Computational notebook: a minibinder against a MarR family transcriptional regulator from Aureimonas

The target was a transcriptional regulator of the MarR family, a group of bacterial proteins that typically bind DNA. Everything said here about binding comes from computed structure predictions; nothing was measured.

Target sequence: MQAYLKHPILIGAAMSSNLSETHAAFADTLAQAGRRLRTAFDARVSQRGLTFGRARALRILRDGRLRTQTELAAEMVLESATLVRLLDGMVRLGLVERIEVPGDRRARHVALTPHGVAEANEVSRIATELRSDILADVPERDLDVALGVLRTVCQRLDEVCRDAR

Starting minibinder sequence: MDDEVEAALRRAAAEHGLEDVPLTLRYRPADPSRPAVAAPVASLEEAVRLAERWAREDRRRRDPRRPLEFRLFGLGRGTLALVRVPLR

Here is the predicted structure of the unmutated complex.
Amino acid sequence: MQAYLKHPILIGAAMSSNLSETHAAFADTLAQAGRRLRTAFDARVSQRGLTFGRARALRILRDGRLRTQTELAAEMVLESATLVRLLDGMVRLGLVERIEVPGDRRARHVALTPHGVAEANEVSRIATELRSDILADVPERDLDVALGVLRTVCQRLDEVCRDAR
Amino acid sequence: MDDEVEAALRRAAAEHGLEDVPLTLRYRPADPSRPAVAAPVASLEEAVRLAERWAREDRRRRDPRRPLEFRLFGLGRGTLALVRVPLR
Repeated sequence: MQAYLKHPILIGAAMSSNLSETHAAFADTLAQAGRRLRTAFDARVSQRGLTFGRARALRILRDGRLRTQTELAAEMVLESATLVRLLDGMVRLGLVERIEVPGDRRARHVALTPHGVAEANEVSRIATELRSDILADVPERDLDVALGVLRTVCQRLDEVCRDAR
Repeated sequence: MDDEVEAALRRAAAEHGLEDVPLTLRYRPADPSRPAVAAPVASLEEAVRLAERWAREDRRRRDPRRPLEFRLFGLGRGTLALVRVPLR
């Protein structure tokens, strides 16, 4: 006899372990890519005197929708006090102004000034340039597959968060 | 005056590609101590009607010889058009 004939169970266990390692590596790599992208973006916007938070706020406000401070804080995942300090700095820099919306006097809304729009557009160009720098040489076929996977992950995370409520 | 407001808004919208998009209209009241006011508008036609109303409602507080100041912000466009309406 040679008891060394590997059992299907051992082969199955090894395949299951490799799949589990792939899932872990995917999750870790996704988180790492997000952090590295943020660092690269921050380095570029800092050359314009903008912090990451200010650049994020500019990008959000660039769509032209009126937002209360509470709505903006929620979109940025910031506590209210942190957002108020961020906005005070942006007002001092002439990037945003607090505005009045008829019929909603209790809620202060935030909007870009003309200077703020110019800066938001520049931040948008920086983001576009950065994406081009890191993705331009990746084959389109590979990008399409990866995008499909990422969309699936986002959808399933939405489902998991909805179910945990 | 209404003809001048409409003409100025339509010219600014055409120049900035804002004729066929939802907008935010902003108005700066004549009293500089008051904050700018803004409202979403579904169309340029709505923006014109609202601008004319705001100008009329502010009439008692402003010098009719000073320009009216509006801004059009195109939703999803990253474009802000400054509109000044000279009134004589």

The starting design sat across a patch of the target built from a strand pair (Glu97, Arg98, Ala111, Leu112), the loops beside it (Gly64 to Leu66, Ile99 to Pro102, Thr113) and nearby helix residues (Arg62, Asp63, Pro114, Val117, Asn121). On the binder's first strand, the Thr24 side chain hydrogen-bonded to the backbone of target Gly64, the Arg26 side chain did the same at Leu112, and Arg28 formed a salt bridge with Glu97. Pro35 and Val37 lay against Glu100, whose backbone paired with the backbones of Ala36 and Ala38. Trp54, on a binder helix, covered Pro102. On the later strands and loops, Arg71 also reached Glu97, Phe73 filled a pocket lined by Arg62, Gly64, Leu112 and Val117, Leu75 rested on Gly64 and Arg65, and Leu80 met Pro114 and Val117. The backbones of Gly76 and Gly78 hydrogen-bonded to Asp63 and Asn121.

1. The first candidate carried the mutations Ala38Gly, on the binder's second strand, and Leu75Phe, in a loop. Ala38 had touched target Leu66 and paired by backbone with Glu100; Leu75 had covered Gly64 and Arg65. For Ala38Gly with Leu75Phe, predicted binding to the target was steady, and the starting design stayed the running best. Gly38 kept the backbone pairing but lost the Leu66 contact, as expected without a side chain, while Phe75 made only slight contact with Asp63.

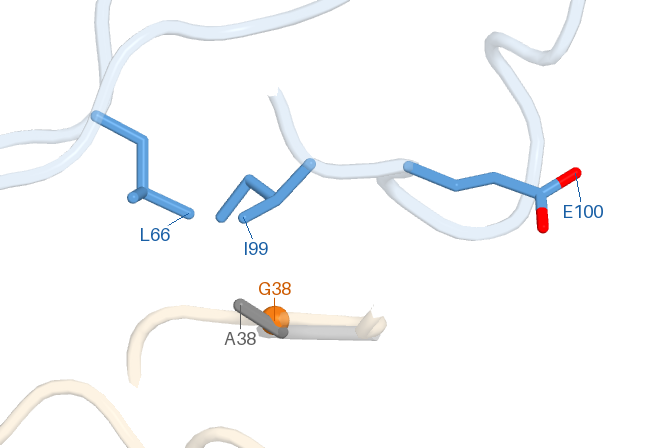
Close-up of Ala38Gly near target Leu66, Ile99 and Glu100, with the old side chain in gray, the new one in orange and the target's residues in blue. The close-ups each come from a single predicted structure, whose polar contacts are dashed; the description keeps to bonds found in a majority of the models.

2. The next candidate had one mutation, Phe73Met, on the third strand, where Phe73 had filled the pocket between Arg62, Gly64, Leu112 and Val117. My read on Phe73Met was probably no real difference in predicted affinity, so it was not carried forward. Met73 still lay against Gly64 and Val117, and Ala38 picked up a contact with Ile99. Methionine is also large and nonpolar, which may be why the pocket tolerated it.

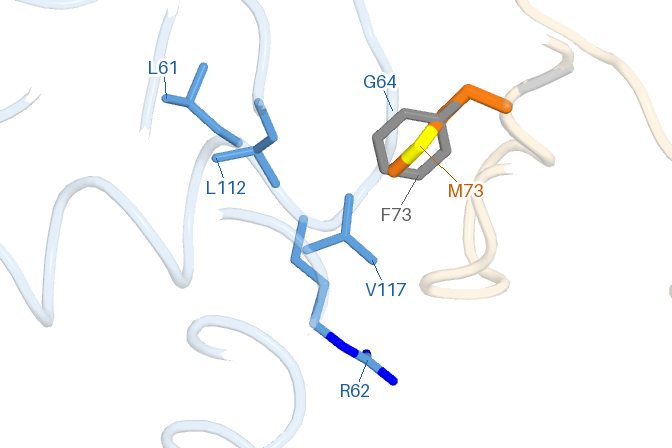
Close-up of Phe73Met near target Leu61, Arg62, Gly64, Leu112 and Val117.

3. This candidate combined Glu4Asp, on the first helix, with Leu80Val, on the fourth strand. Glu4 had no steady contact with the target; Leu80 had packed against Pro114 and Val117. A quick pass on Glu4Asp with Leu80Val: the pair seemed to hurt predicted binding, and the running best was unchanged. The new contacts could not be read reliably. Valine is smaller than leucine and may have filled the space by Pro114 less well, though the two mutations were not separated.

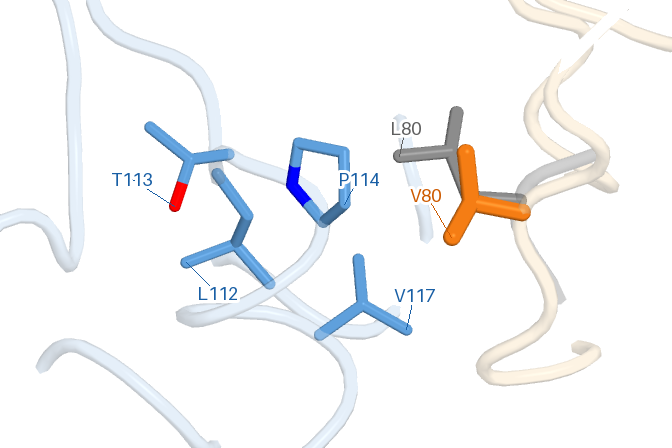
Close-up of Leu80Val near target Leu112, Thr113, Pro114 and Val117.

4. Two strand mutations came together here, Arg26Asn and Val37Ile. The Arg26 side chain had hydrogen-bonded to the backbone of Leu112, and Val37 had lain against Glu100. For Arg26Asn with Val37Ile, predicted binding to the target was far lower, and the candidate was dropped. Its placement was too uncertain to give trustworthy contacts. Asparagine is much shorter than arginine and may not have reached Leu112, but the share owed to each mutation is unknown.

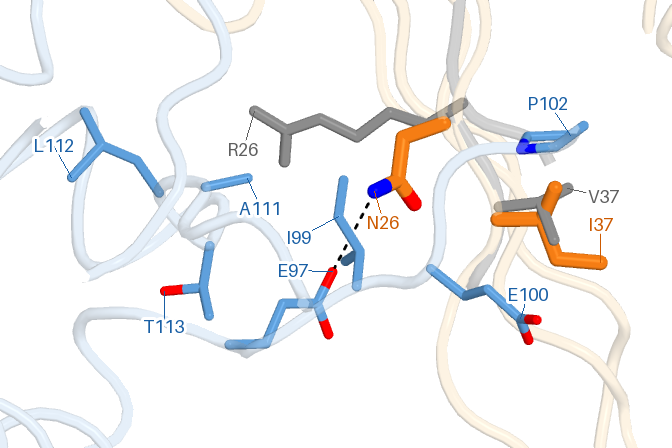
Close-up of Arg26Asn and Val37Ile near target Glu97, Ile99, Glu100, Pro102, Ala111, Leu112 and Thr113.

5. The single mutation was Pro35Arg, in the loop before the second strand, where Pro35 had rested on Glu100. My read on Pro35Arg was a probable gain in predicted affinity, and it became the running best. Arg35 lay along Arg98 and Ile99, and Val37 gained a contact with Pro102. The longer side chain probably covered more of the target, and this seems to have outweighed the like charge of nearby Arg108.

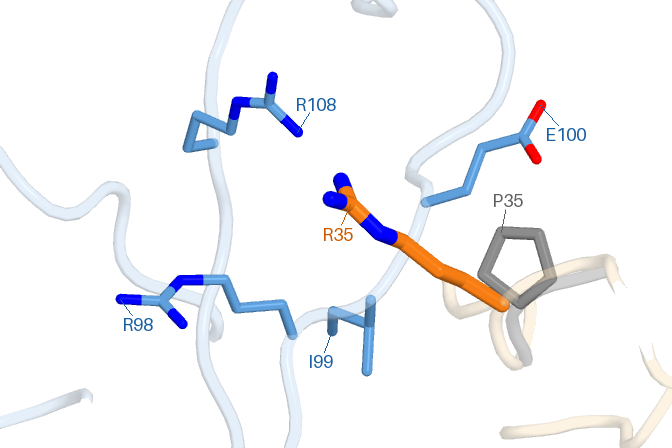
Close-up of Pro35Arg near target Arg98, Ile99, Glu100 and Arg108.

6. With Arg35 in place, the next candidate paired Arg28Leu, on the first strand, with Phe73Lys, on the third. Arg28 had formed a salt bridge with Glu97, and Phe73 had filled its pocket by Arg62, Gly64, Leu112 and Val117. A quick pass on Arg28Leu with Phe73Lys: together they seemed to hurt predicted binding badly, and neither was kept. No dependable contacts could be assigned. A charged lysine suits a largely nonpolar pocket poorly, especially beside Arg62, but this candidate alone could not say which mutation mattered more.

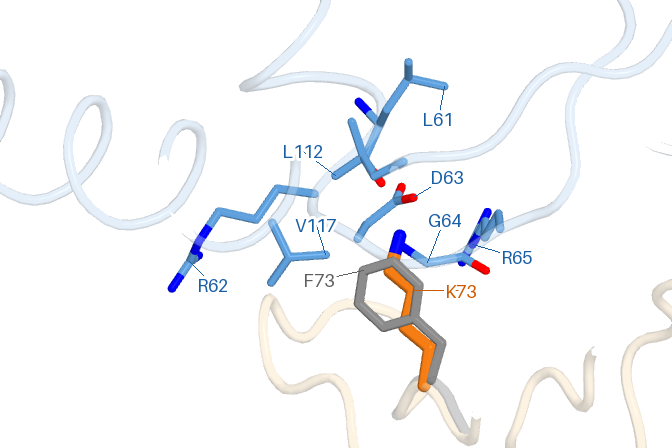
Close-up of Phe73Lys, the variant laid onto the earlier design's pose, near target Leu61, Arg62, Asp63, Gly64, Arg65, Leu112 and Val117.

7. Two aromatic residues changed at once, Trp54Phe on the second helix and Phe73Trp on the third strand. Trp54 had covered Pro102, and Phe73 again occupied the pocket by Arg62 and Val117. For Trp54Phe with Phe73Trp, predicted binding to the target was far lower, and the running best stood. The predicted placement was unreliable, so there were no new contacts to interpret. Tryptophan may be too large for the Phe73 pocket, although the smaller ring at position 54 could equally have contributed.

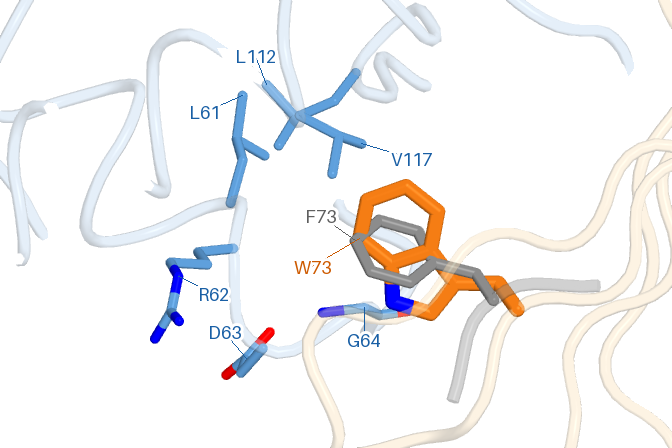
Close-up of Phe73Trp near target Leu61, Arg62, Asp63, Gly64, Leu112 and Val117.

8. Val37Asn was tried alone, on the second strand, where Val37 now lay against Pro102. My read on Val37Asn was probably a large loss in predicted affinity, and Val37 was retained. Contacts for Asn37 could not be trusted. Asparagine is close to valine in size but polar, so the likely problem was placing a polar group against nonpolar Pro102.

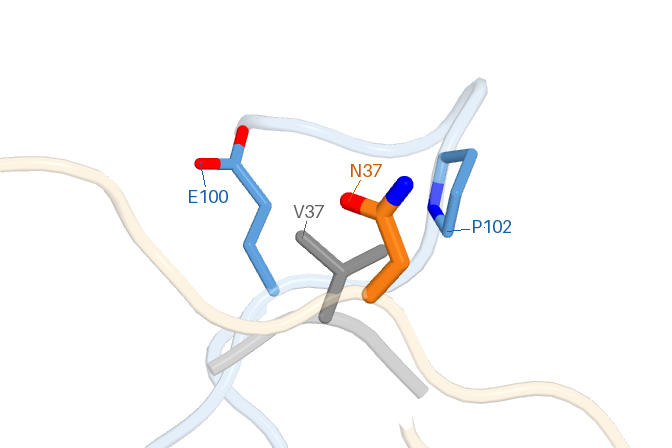
Close-up of Val37Asn near target Glu100 and Pro102.

9. The same position was tested with Val37His, again replacing the side chain that met Pro102. A quick pass on Val37His: it seemed to hurt predicted binding severely, and the running best did not change. Here too the model gave no reliable placement. Histidine is both larger and more polar than valine, and either property could have been unwelcome beside Pro102.

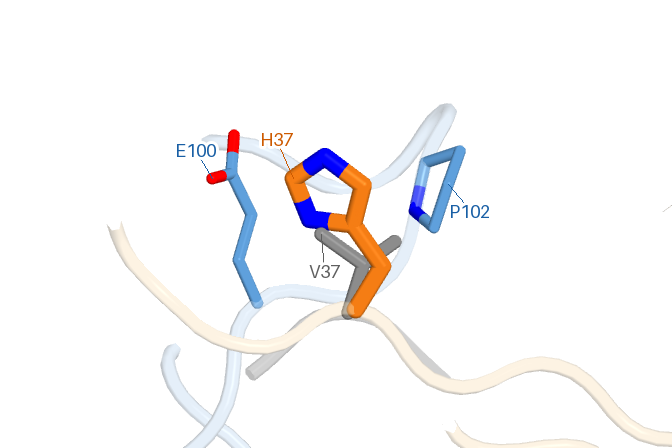
Close-up of Val37His near target Glu100 and Pro102.

10. This candidate joined Gly78Pro, in a loop, to Leu80Met, on the fourth strand. The backbone of Gly78 had hydrogen-bonded to Asn121, and Leu80 had packed on Pro114 and Val117. For Gly78Pro with Leu80Met, predicted binding to the target was steady, and neither mutation was carried forward. Pro78 kept the bond to Asn121 and touched Arg62, while Met80 kept both of leucine's contacts and reached Thr113. Methionine's similar size and nonpolar character probably made it an even exchange.

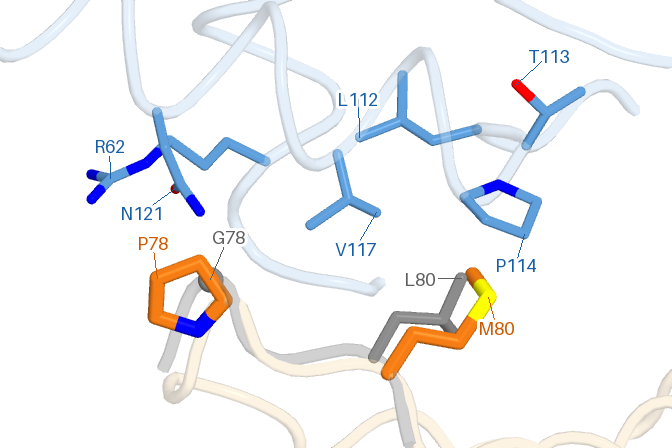
Close-up of Leu80Met and Gly78Pro near target Arg62, Leu112, Thr113, Pro114, Val117 and Asn121.

11. The mutation was Arg34Pro, in the loop beside Arg35. In the running best, Arg34 formed a salt bridge with Glu100. My read on Arg34Pro was a probable loss in predicted affinity, and Arg34 stayed. Pro34 held no steady contact with the target, and Val37 lost its hold on Pro102. Proline carries no charge to answer Glu100, which probably accounts for much of the drop.

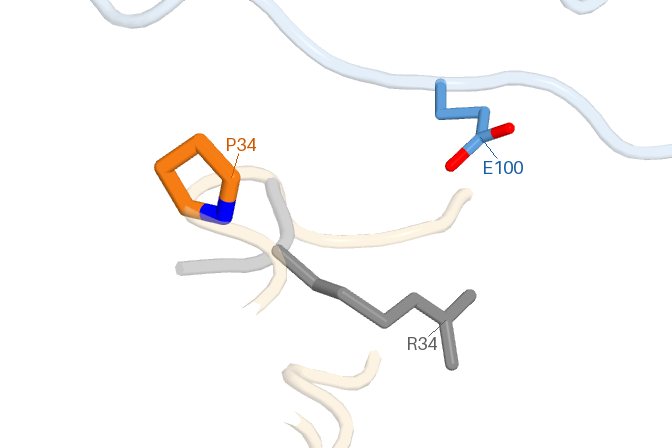
Close-up of Arg34Pro near target Glu100.

12. Arg34His followed at the same position, replacing the same salt bridge to Glu100. A quick pass on Arg34His: it seemed to hurt predicted binding, and the running best remained. His34 made no lasting contact, and Arg35 lost its contact with Ile99. Histidine is shorter than arginine and mostly uncharged near neutral pH, so it was probably a weak partner for Glu100.

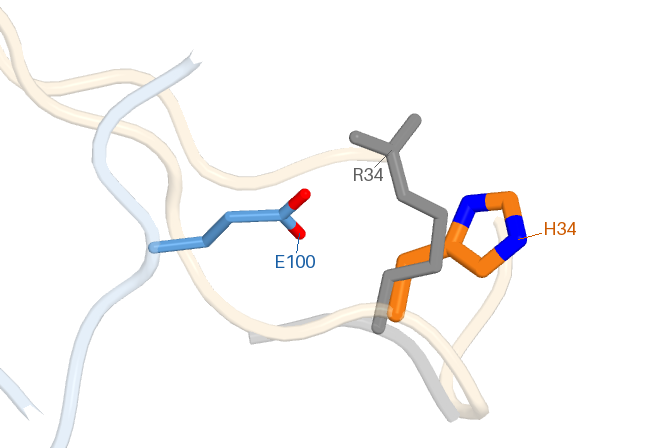
Close-up of Arg34His near target Glu100.

13. Arg26Tyr, on the first strand, came with Ala42Pro, in a loop. Arg26 now formed a salt bridge with Glu97 as well as its hydrogen bond to the Leu112 backbone; Ala42 had no steady contact. For Arg26Tyr with Ala42Pro, predicted binding to the target was higher, and both mutations entered the running best. Tyr26 packed on Ala111, and Pro42 still touched nothing steadily. Tyrosine's aromatic ring may suit the nonpolar surface at Ala111, but the contacts do not show how much Pro42 contributed.

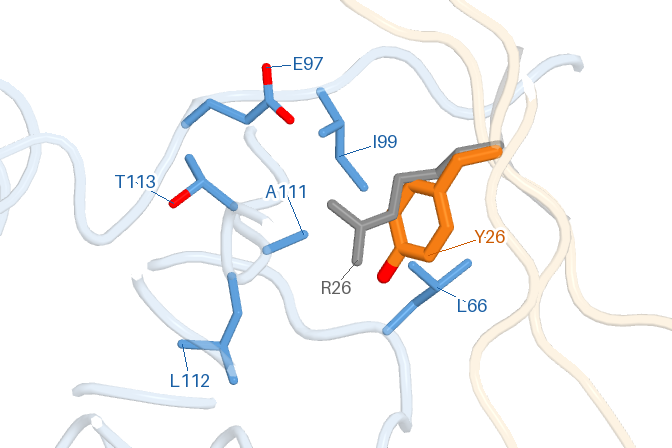
Close-up of Arg26Tyr near target Leu66, Glu97, Ile99, Ala111, Leu112 and Thr113.

14. Ala36Gly altered the loop residue whose backbone paired with that of Glu100. My read on Ala36Gly was probably no real difference in predicted affinity, and Ala36 was kept. Gly36 preserved the pairing, which does not depend on a side chain. Tyr26 shifted from Ala111 to Glu97, where it also made a hydrogen bond, apparently an even trade.

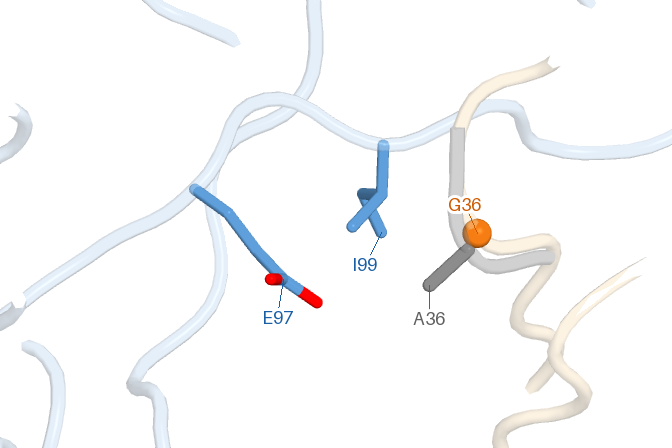
Close-up of Ala36Gly near target Glu97 and Ile99.

15. Ala38Pro, on the second strand, was combined with Leu75Ile, in a loop. Ala38 had touched Leu66 and paired by backbone with Glu100, and Leu75 had covered Gly64 and Arg65. A quick pass on Ala38Pro with Leu75Ile: the pair seemed to hurt predicted binding heavily, and the running best was untouched. No contacts could be read with confidence. Proline's rigid ring fits poorly within a strand and may have upset the pairing with Glu100, though Leu75Ile was not tested apart.

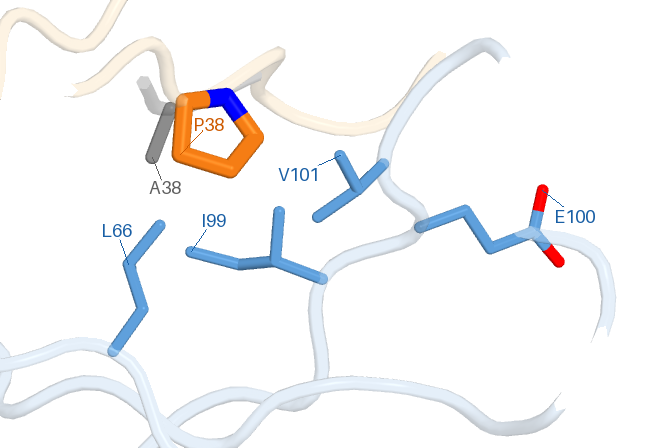
Close-up of Ala38Pro near target Leu66, Ile99, Glu100 and Val101.

16. Leu75Trp and Arg77Thr changed neighboring loop positions. Leu75 had covered Gly64 and Arg65, while Arg77 had only grazed Arg62. For Leu75Trp with Arg77Thr, predicted binding to the target was higher, and both became part of the running best. Trp75 stayed on Gly64 and Arg65, and Thr77 still made only slight contact with Arg62. Tryptophan's broader aromatic surface may have covered that loop better, but the effect of Arg77Thr was not isolated.

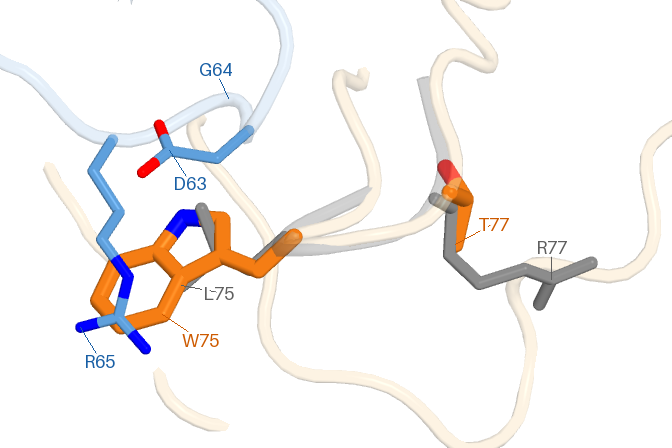
Close-up of Leu75Trp and Arg77Thr near target Asp63, Gly64 and Arg65.

17. Leu80Phe returned to the fourth strand, where Leu80 packed on Pro114 and Val117. My read on Leu80Phe was a probable loss in predicted affinity, so Leu80 was retained. Phe80 kept both contacts, but Phe73 let go of Arg62, Leu82 let go of Pro114, and Tyr26 moved from Ala111 to Glu97. The bulkier ring probably crowded its neighbors.

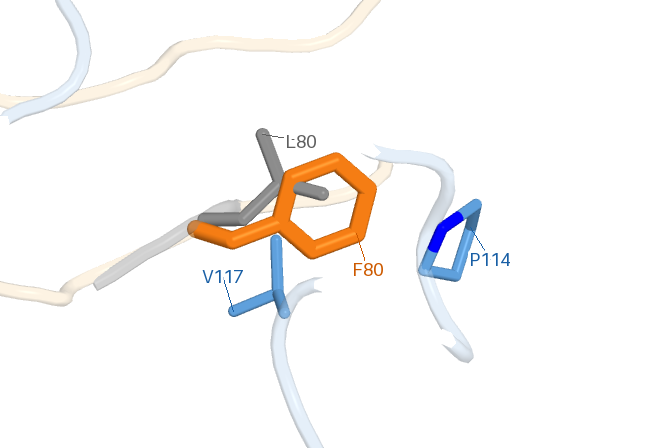
Close-up of Leu80Phe near target Pro114 and Val117.

18. Arg28Leu, on the first strand, was joined by Trp75Gln, in the loop. Arg28 had its salt bridge with Glu97, and Trp75 lay over Gly64 and Arg65. A quick pass on Arg28Leu with Trp75Gln: the pair seemed neutral for predicted binding and was not carried forward. Leu28 found no steady partner, Gln75 kept only Arg65, and the salt bridge from Arg34 to Glu100 disappeared. The contacts do not explain why so much could be lost at so little predicted cost.

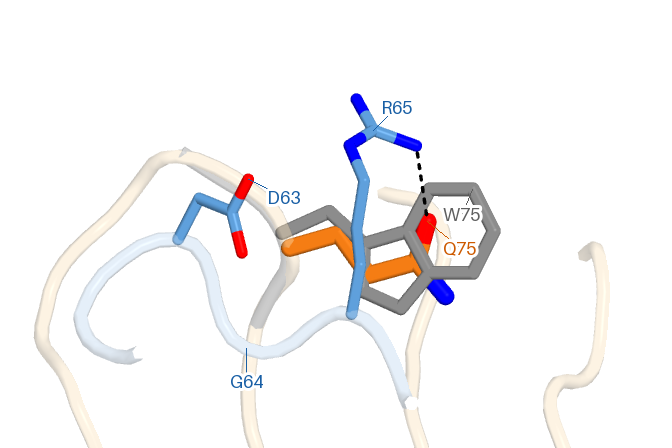
Close-up of Trp75Gln near target Asp63, Gly64 and Arg65.

The overall best was therefore the candidate from trial 16, carrying Pro35Arg, Arg26Tyr, Ala42Pro, Leu75Trp and Arg77Thr. It was predicted to bind far better than the starting design, with a confidently modelled interface.

Final sequence: MDDEVEAALRRAAAEHGLEDVPLTLYYRPADPSRRAVAAPVPSLEEAVRLAERWAREDRRRRDPRRPLEFRLFGWGTGTLALVRVPLR

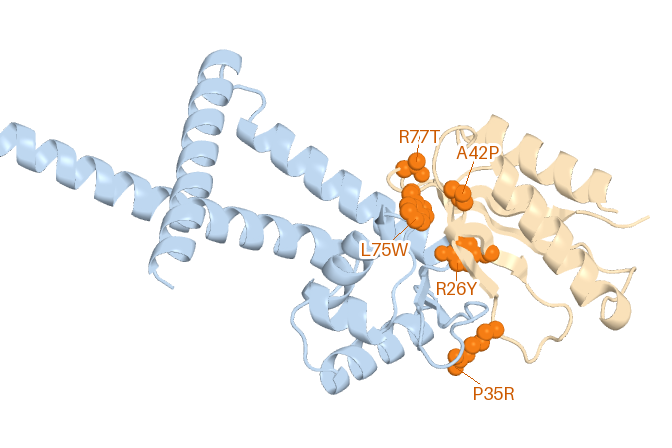
The whole final complex, with the target in pale blue, the binder in pale orange and the side chains that differ from the start as orange spheres.

What this target wants from a binder, as far as the predictions go, begins at Glu100 and Pro102. They favor a small nonpolar side chain at position 37, since asparagine and histidine were each predicted to cost a great deal there. They favor arginine at position 34 to answer Glu100, and a long arginine at 35 to cover Arg98 and Ile99. The backbone pairing of positions 36 and 38 with Glu100 tolerated glycine; proline at 38 is best avoided, though it was tested only alongside another mutation.

The pocket by Arg62, Gly64, Leu112 and Val117 favors a large nonpolar side chain at position 73. Phenylalanine and methionine served about equally, while lysine and tryptophan appeared only in pairs that fared far worse. Because Arg28Leu was later tolerated in another pairing, lysine is the likelier culprit in its own. Beside Pro114 and Val117, position 80 favors leucine, with methionine a probable equal; phenylalanine looked too bulky, and valine, tested in a pair, perhaps too small.

Other lessons are looser. Tyrosine at 26 and tryptophan at 75 arrived in favorable pairs, but neither was tested alone, and glutamine at 75 was tolerated together with Arg28Leu. The salt bridge from position 28 to Glu97 therefore looks dispensable in the final setting. Above all, the predictions favor keeping nonpolar side chains against the nonpolar patches, placing positive charge where it meets Glu100, and avoiding polar replacements at position 37.